Biochemist: The target is the cupin domain of the cupin fold metalloprotein WbuC: MKQITLSDMQQQSAAAAASPRLRAHRNLHPELTDPVQRLAIAMEPGTYVRPHRHPHTFELLLPLSGRFLVLHFDDEGKVLRRAILGEESRVLETEAGVWHAVLSLDPGGIIFEVKQGAYQPVSEQDSAAWAPAEGETSCAELMAWYATAQPGDDGKSAFIKK

The starting design is an 88-residue minibinder: GVKKDIEEWRVKNEIEGNILKSRVVLKSKKGKVLDIEIDLPLKDLNNEEIIKKAVKEELKKSKKGLGLDLEDLADYVSDMVIDSMVSH

Co-folded model of the target and the binder:
Amino acid sequence: MKQITLSDMQQQSAAAAASPRLRAHRNLHPELTDPVQRLAIAMEPGTYVRPHRHPHTFELLLPLSGRFLVLHFDDEGKVLRRAILGEESRVLETEAGVWHAVLSLDPGGIIFEVKQGAYQPVSEQDSAAWAPAEGETSCAELMAWYATAQPGDDGKSAFIKK
Amino acid sequence: GVKKDIEEWRVKNEIEGNILKSRVVLKSKKGKVLDIEIDLPLKDLNNEEIIKKAVKEELKKSKKGLGLDLEDLADYVSDMVIDSMVSH
């Protein structure tokens, strides 16, 4: 029996808040080569998730704590869909190959994630070229835009011209 | 912690055979740059102690410590590498 207890969640959120990337994960899968990745991810409101895609897997998300904004984009950076996980949406699945980003809306947010296949790093071609790389000072501007972005809004035009 | 001393950073992971190659680039607010690669066997990626040891070894080989405390920098880089092993 493997569990993620309330105490585990509190410790994980504290670790995320103290970490360089403002995130911490807790894997239920025993190895990164496991055919099914299943993990809790703690993220703070300042945690930057670059728009990216996973060509070979869905991404199933459940909120364990707090709320998360989930954005889907087309290939050009236009917002297709928007959902707030942890309010009306209680389970959300992103289809394979769909460009997406996630924004934690509350301190101490924790999302549970399930993906098919062993861990693979996101390649350059599967990261949005119009968006800053993680660790750049301009990430905060894109996150501010995420918070208000609506279907039909163009992230590429809104960010590149700045 | 050294987080307040870091202006920009990059982590890029690649898998070659049975090795994860994690390249970490840090730019300090004082303009100094650290650029290191940590190579980890895939079998060791669930062991944070092995990862932290490998990071410390690479930092000791580097003559560029950004003018920061070595132990604090090692913890910072280790946390970045550990947290980067999620493709989310």
């Amino acid at each position: 029996m493997k569990q993620i207890t309330l105490s585990d969640m509190q410790q994980q959120s504290a670790a995320a808040a103290a970490s360089p990337r403002l995130r911490a994960h807790r894997n239920l899968h025993p190895e990164l080569t496991d055919p099914v990745q299943r993990l809790a991810i703690a993220m703070e409101p300042g945690t930057y998730v670059r728009p990216h895609r996973h060509p070979h897997t869905f991404e199933l998300l459940l909120p364990l704590s707090g709320r998360f904004l989930v954005l889907h984009f087309d290939d050009e950076g236009k917002v297709l869909r928007r959902a707030i996980l942890g309010e009306e949406s209680r389970v959300l699945e992103t289809e394979a190959g769909v460009w997406h980003a996630v924004l934690s809306l509350d301190p101490g947010g924790i999302i549970f994630e399930v993906k098919q296949g062993a861990y693979q790093p996101v390649s350059e071609q599967d990261s949005a070229a119009w968006a800053p790389a993680e660790g750049e000072t301009s990430c905060a501007e894109l996150m501010a835009w995420y918070a208000t972005a609506q279907p039909g809004d163009d992230g590429k035009s809104a960010f590149i011209k700045k | 912690g050294v987080k307040k001393d870091i202006e920009e950073w990059r982590v890029k992971n690649e898998i070659e055979g049975n090795i994860l190659k994690s390249r970490v680039v840090l730019k300090s607010k004082k303009g100094k740059v650290l650029d290191i690669e940590i190579d980890l066997p895939l079998k060791d990626l669930n062991n944070e102690e092995i990862i932290k040891k490998a990071v410390k070894e690479e930092l000791k080989k580097s003559k560029k410590g950004l003018g920061l405390d070595l132990e604090d920098l090692a913890d910072y880089v280790s946390d970045m590498v550990i947290d980067s092993m999620v493709s989310h």

How does it sit?

Structural biologist: Its first strand runs past the target's Glu134 to Thr137 and Pro121, and its second helix lies over target Pro20. Its C-terminal tail reaches the target's strands around His25 and Ile41. All structures and outcomes here are computed, so any statement about binding is a prediction from a modeled interface.

Biochemist: The first step pairs E7D with V86T. What do those residues touch?

Structural biologist: Binder Glu7 grazes target Gly135 and Thr137, while Val86, in the tail, rests against target His25, Leu39 and Ile41. Predicted affinity is essentially unchanged, so the start remains the incumbent, our best design so far. Asp7 grazes the same pair, and Thr86 loses Ile41. Threonine has nearly valine's shape, which may make it tolerable.

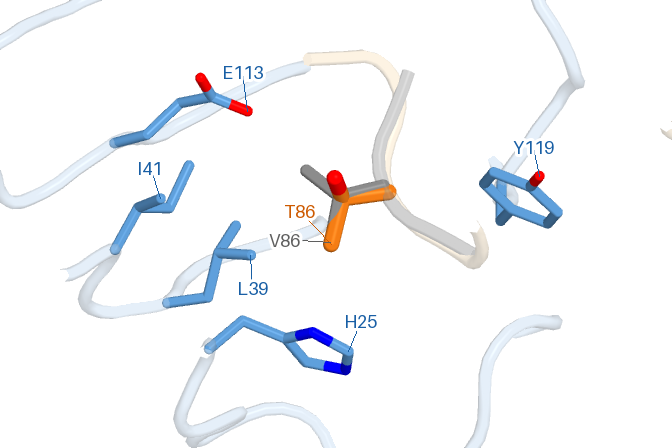
V86T near target His25, Leu39 and Ile41, with the old side chain gray, the new one orange and target residues blue. Throughout, dashed lines are the polar contacts of just the one model drawn; a bond that most other predictions lack is treated as absent in the text.

Biochemist: What about H88I, at the tip of the tail?

Structural biologist: His88 contacts only target Ile41. The variant ranks higher and becomes the incumbent. Ile88 nestles among target Ile41, Met43, Val49 and Val102, and its backbone hydrogen-bonds to His52 and His100. That hydrophobic pocket probably suits a branched hydrocarbon better than a polar ring.

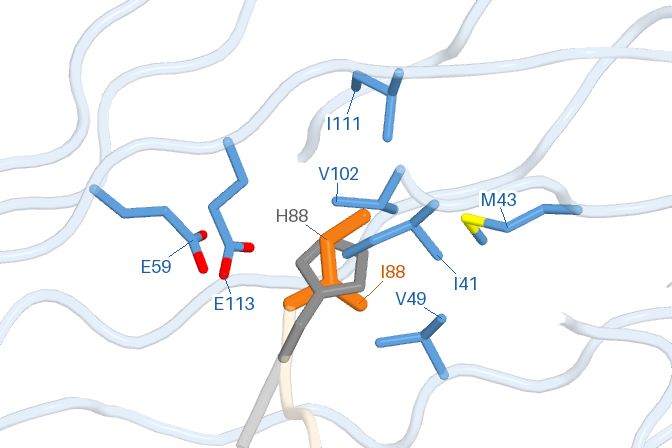
H88I among target Ile41, Met43, Val49 and Val102.

Biochemist: And N46Q?

Structural biologist: Asn46, in a binder loop, hydrogen-bonds to the backbone of target Pro30. The ranking holds level, and the incumbent stays. The longer glutamine keeps that bond and adds one to target Asn27, apparently for little net benefit.

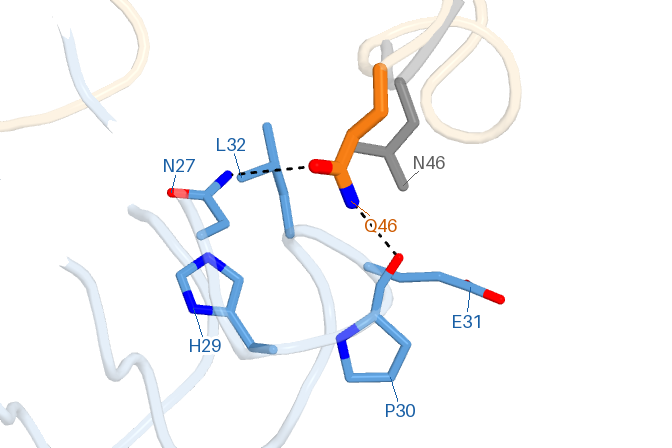
N46Q beside target Asn27 and Pro30.

Biochemist: E8K reverses a charge on the first strand. What happens?

Structural biologist: Glu8 lies against target Glu136 and Thr137. Predicted affinity hardly moves, so Glu8 stays. Lys8 only brushes target Gly135, and binder Trp9 loses its backbone hydrogen bond to that glycine. Those contacts seem dispensable here.

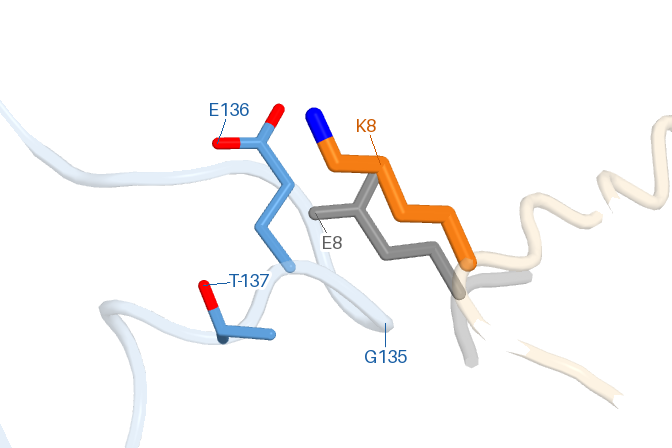
E8K next to target Gly135, Glu136 and Thr137.

Biochemist: How does I88V fare?

Structural biologist: Ile88 occupies the hydrophobic pocket that includes target Val49. The variant ranks about level with the incumbent, which stands. Val88 no longer reaches Val49 but keeps Ile41, Met43, Val102 and both backbone bonds, so a slightly smaller branched group seems sufficient.

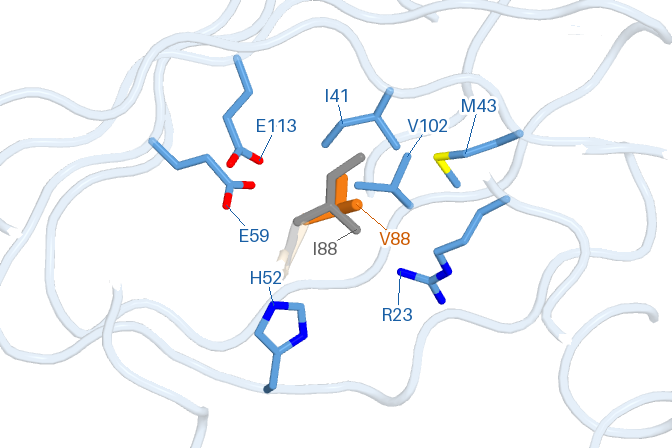
I88V near target Ile41, Met43 and Val102.

Biochemist: And I88V together with K12F?

Structural biologist: Ile88 is in its pocket, and Lys12, on the first strand, just skims target Glu124. Predicted affinity decreases, and neither mutation is kept. Phe12 finds no lasting contact, while Val88 holds only target Ile41, Val102 and the His100 bond. Since I88V alone is neutral, suspicion falls on K12F or the combination, perhaps through a shift in the tail's seating.

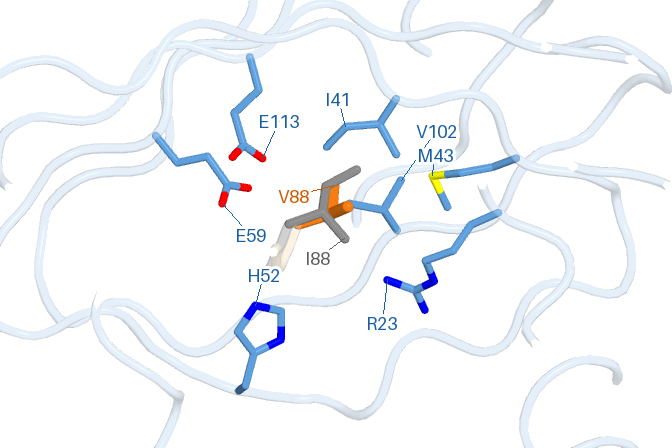
I88V, in the double mutant, near target Ile41, Met43, His52 and Val102.

Biochemist: What does I15L do?

Structural biologist: Ile15, on the first strand, leans on target Pro121. The ranking barely changes, and isoleucine stays. Leucine covers the same proline, as one might expect from an equally hydrophobic isomer, though binder Met85 loses touch with target Leu32.

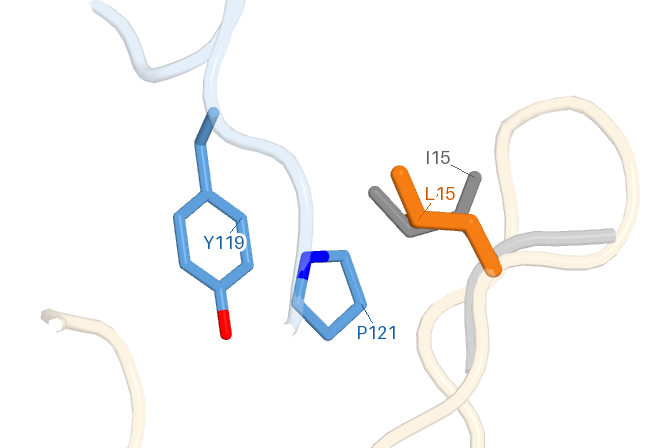
I15L beside target Tyr119 and Pro121.

Biochemist: And V86L in the tail?

Structural biologist: Val86 sits against target His25, Leu39 and Ile41. This variant ranks lower and is dropped. Leu86 loses Ile41, but so does Thr86 in a neutral step, so that loss is an incomplete explanation. The site may prefer a compact side chain that branches close to the backbone.

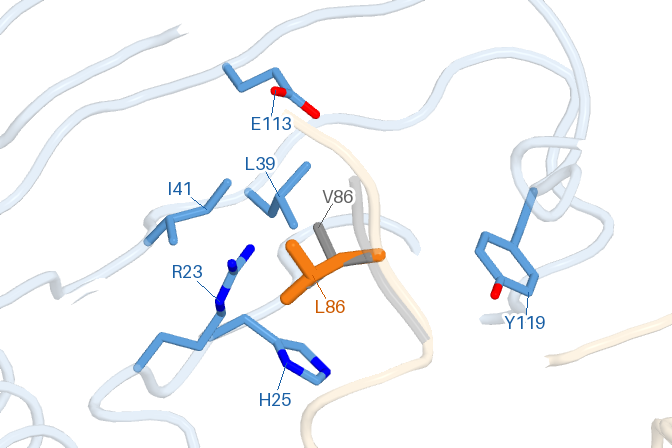
V86L near target His25, Leu39 and Ile41.

Biochemist: What comes of K3A with I82M?

Structural biologist: Lys3, near the binder's N-terminus, hydrogen-bonds to the backbone of target Ser19, and Ile82, in the second helix, grazes target His25. Predicted affinity stays about the same, as does the incumbent. Ala3 has no stable contact, and Met82 still grazes His25. Binder Asp83 gains a bond to Ser19, possibly offsetting the losses, which include two packing contacts from the helix.

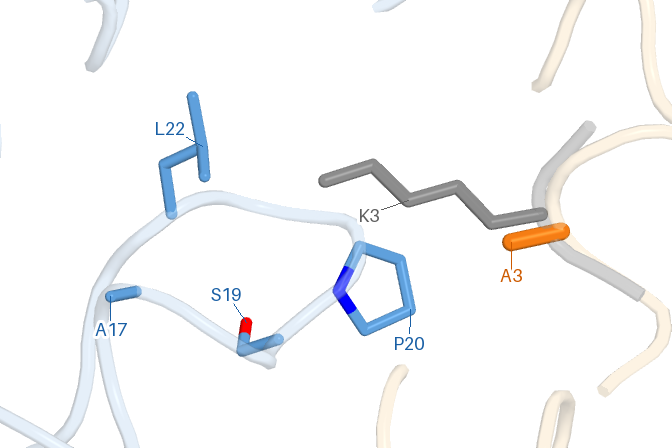
K3A near target Ala17, Ser19 and Pro20.

Biochemist: And K3R with V11I?

Structural biologist: Lys3 has that bond to target Ser19, while Val11, on the first strand, makes no persistent contact. Predicted affinity increases, and both mutations enter the incumbent. Arg3 bonds to the backbones of target Ala17 and Ser19, Ile11 lightly touches target Arg21, and binder Glu8 gains a bond to the Thr137 backbone. Arginine's broad guanidinium group is well suited to bridging carbonyls, but neither mutation can be credited alone.

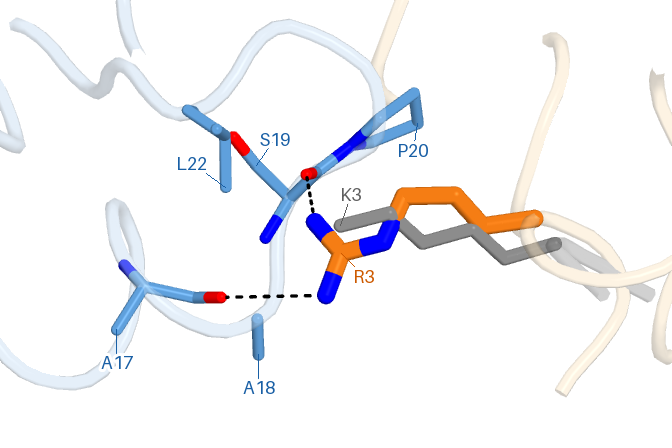
K3R beside target Ala17, Ala18 and Ser19.

Biochemist: What happens with W9V?

Structural biologist: Trp9, on the first strand, lies against target Arg21, Glu134 and Gly135, with a backbone hydrogen bond to the glycine. The design ranks lower, so tryptophan stays. Val9 makes no lasting contact, and binder Arg3 and Glu8 lose their bonds to target Ala17 and Thr137. Valine is probably too short to span this site and steady its neighbors.

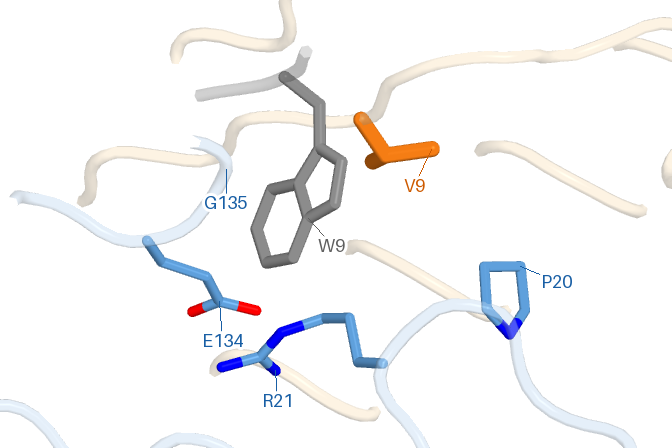
W9V near target Arg21, Glu134 and Gly135.

Biochemist: And W9Y?

Structural biologist: This replaces the same indole, between target Arg21 and the Glu134 loop. Predicted affinity increases, giving a new incumbent. Tyr9 preserves tryptophan's contacts and adds a hydrogen bond to Glu134. It likely gains by combining a flat aromatic face with a well-placed hydroxyl.

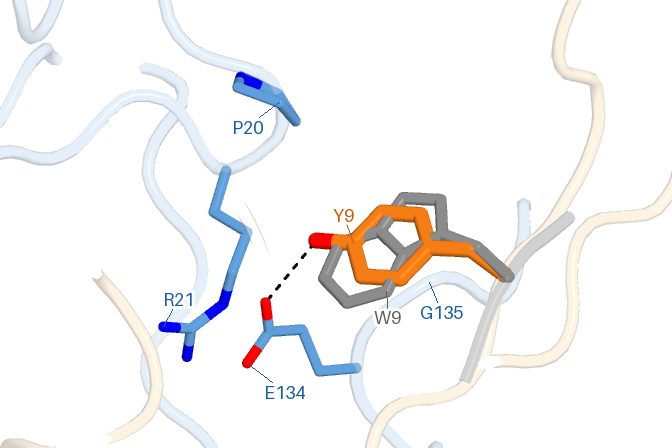
W9Y among target Arg21, Glu134 and Gly135.

Biochemist: How about E8A with Y9M?

Structural biologist: Glu8 touches target Glu136 and hydrogen-bonds to Thr137, while Tyr9 engages target Arg21, Glu134 and Gly135. Predicted affinity decreases sharply, and the pair is discarded. Ala8 merely brushes Gly135, Met9 contacts Pro20 and Arg21 instead of the Glu134 loop, and binder Arg10 stops packing against target Ala133 and Glu136. The strand seems to lose much of its hold on that loop. The earlier tolerance of E8K points toward the missing ring, but this step cannot separate the two.

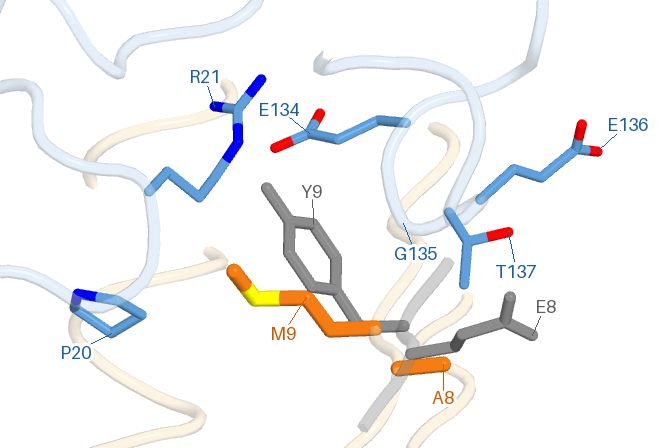
Y9M and E8A near target Pro20, Arg21 and Glu134 to Thr137.

Biochemist: What does I15F bring?

Structural biologist: In the incumbent, Ile15 touches target Tyr119 and Pro121. The variant ranks about the same and is not adopted. Phe15 meets the same two residues, suggesting a patch that accepts several hydrophobic shapes without rewarding bulk. In the tail, Ile88 gains a backbone bond to target His54 while Val86 loses Ile41.

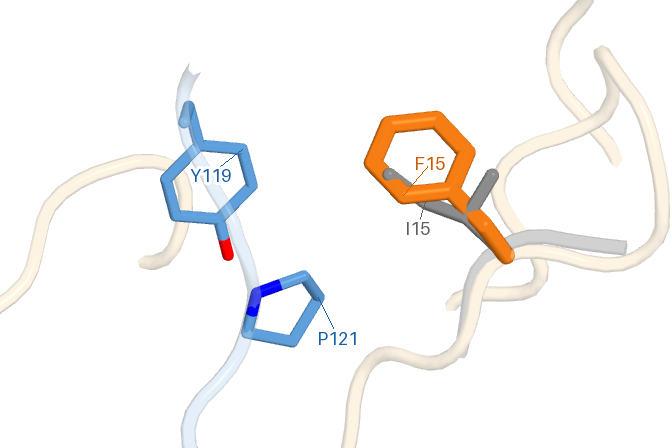
I15F beside target Tyr119 and Pro121.

Biochemist: And Y9L?

Structural biologist: Tyr9 spans target Arg21, Glu134 and Gly135, hydrogen-bonding to the latter two. The design ranks far lower, so tyrosine stays. Leu9 has no stable target contact, binder Glu8 loses Glu136 and its bond to the Thr137 backbone, and Arg3 switches from target Ala17 to Ala18. Taken with valine and methionine, this suggests that the site needs an aromatic ring and that hydrophobicity alone is not enough.

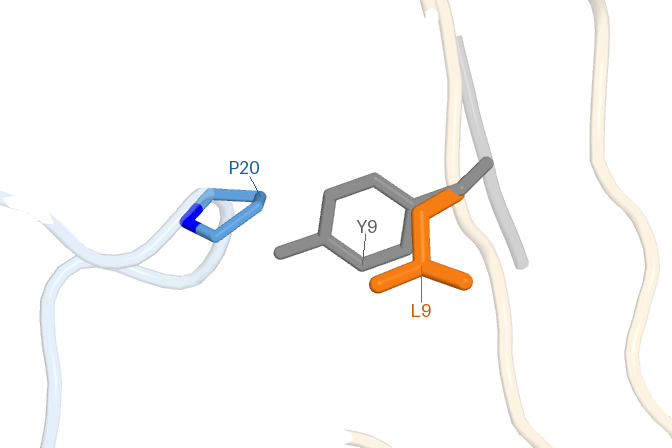
Y9L near target Pro20, with the old binder laid onto the new pose.

Biochemist: What about E14A with N46Q?

Structural biologist: Glu14, on the first strand, only skims target Pro121, and Asn46 bonds to the backbone of target Pro30. Predicted affinity shows no real change, leaving the incumbent in place. Ala14 still skims Pro121, and Gln46 keeps the Pro30 bond, so the glutamate probably contributes little and either amide seems to serve.

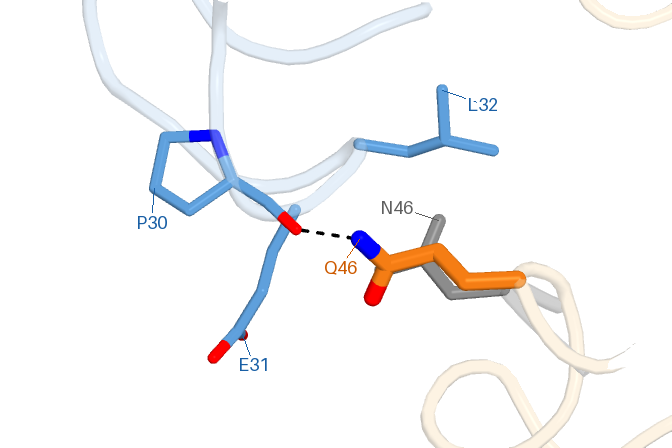
N46Q beside target Pro30, Glu31 and Leu32.

Biochemist: Which design comes out best overall?

Structural biologist: The one carrying K3R, W9Y, V11I and H88I. It ranks far higher than the start, with a confidently predicted interface, and its sequence is: GVRKDIEEYRIKNEIEGNILKSRVVLKSKKGKVLDIEIDLPLKDLNNEEIIKKAVKEELKKSKKGLGLDLEDLADYVSDMVIDSMVSI

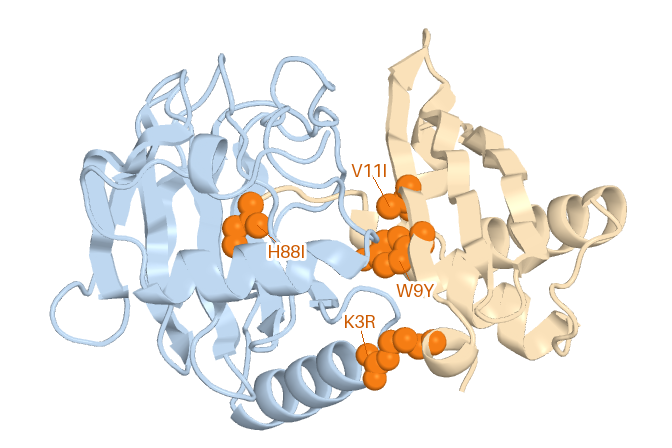
The whole final complex, with the target pale blue, the binder pale orange and the side chains that differ from the start as orange spheres.

Biochemist: So what does this target want from a binder?

Structural biologist: The predictions favor two anchors. One is an aromatic ring at binder position 9, between target Arg21 and the Glu134 loop, preferably tyrosine for its extra hydrogen bond. The other is a branched hydrophobic residue at 88, isoleucine or valine, in the pocket of target Ile41, Met43 and Val102. They also favor a compact side chain at 86 and, as a pair, Arg3 with Ile11.

Position 15 accepts various hydrophobic residues, and 46 takes either amide. The binder's Arg10 salt bridge to target Glu136 and its helix over Pro20 remain in the final model, though no step isolates their worth. The predictions argue against aliphatic residues at 9, leucine at 86, histidine at 88 and, less certainly, phenylalanine at 12.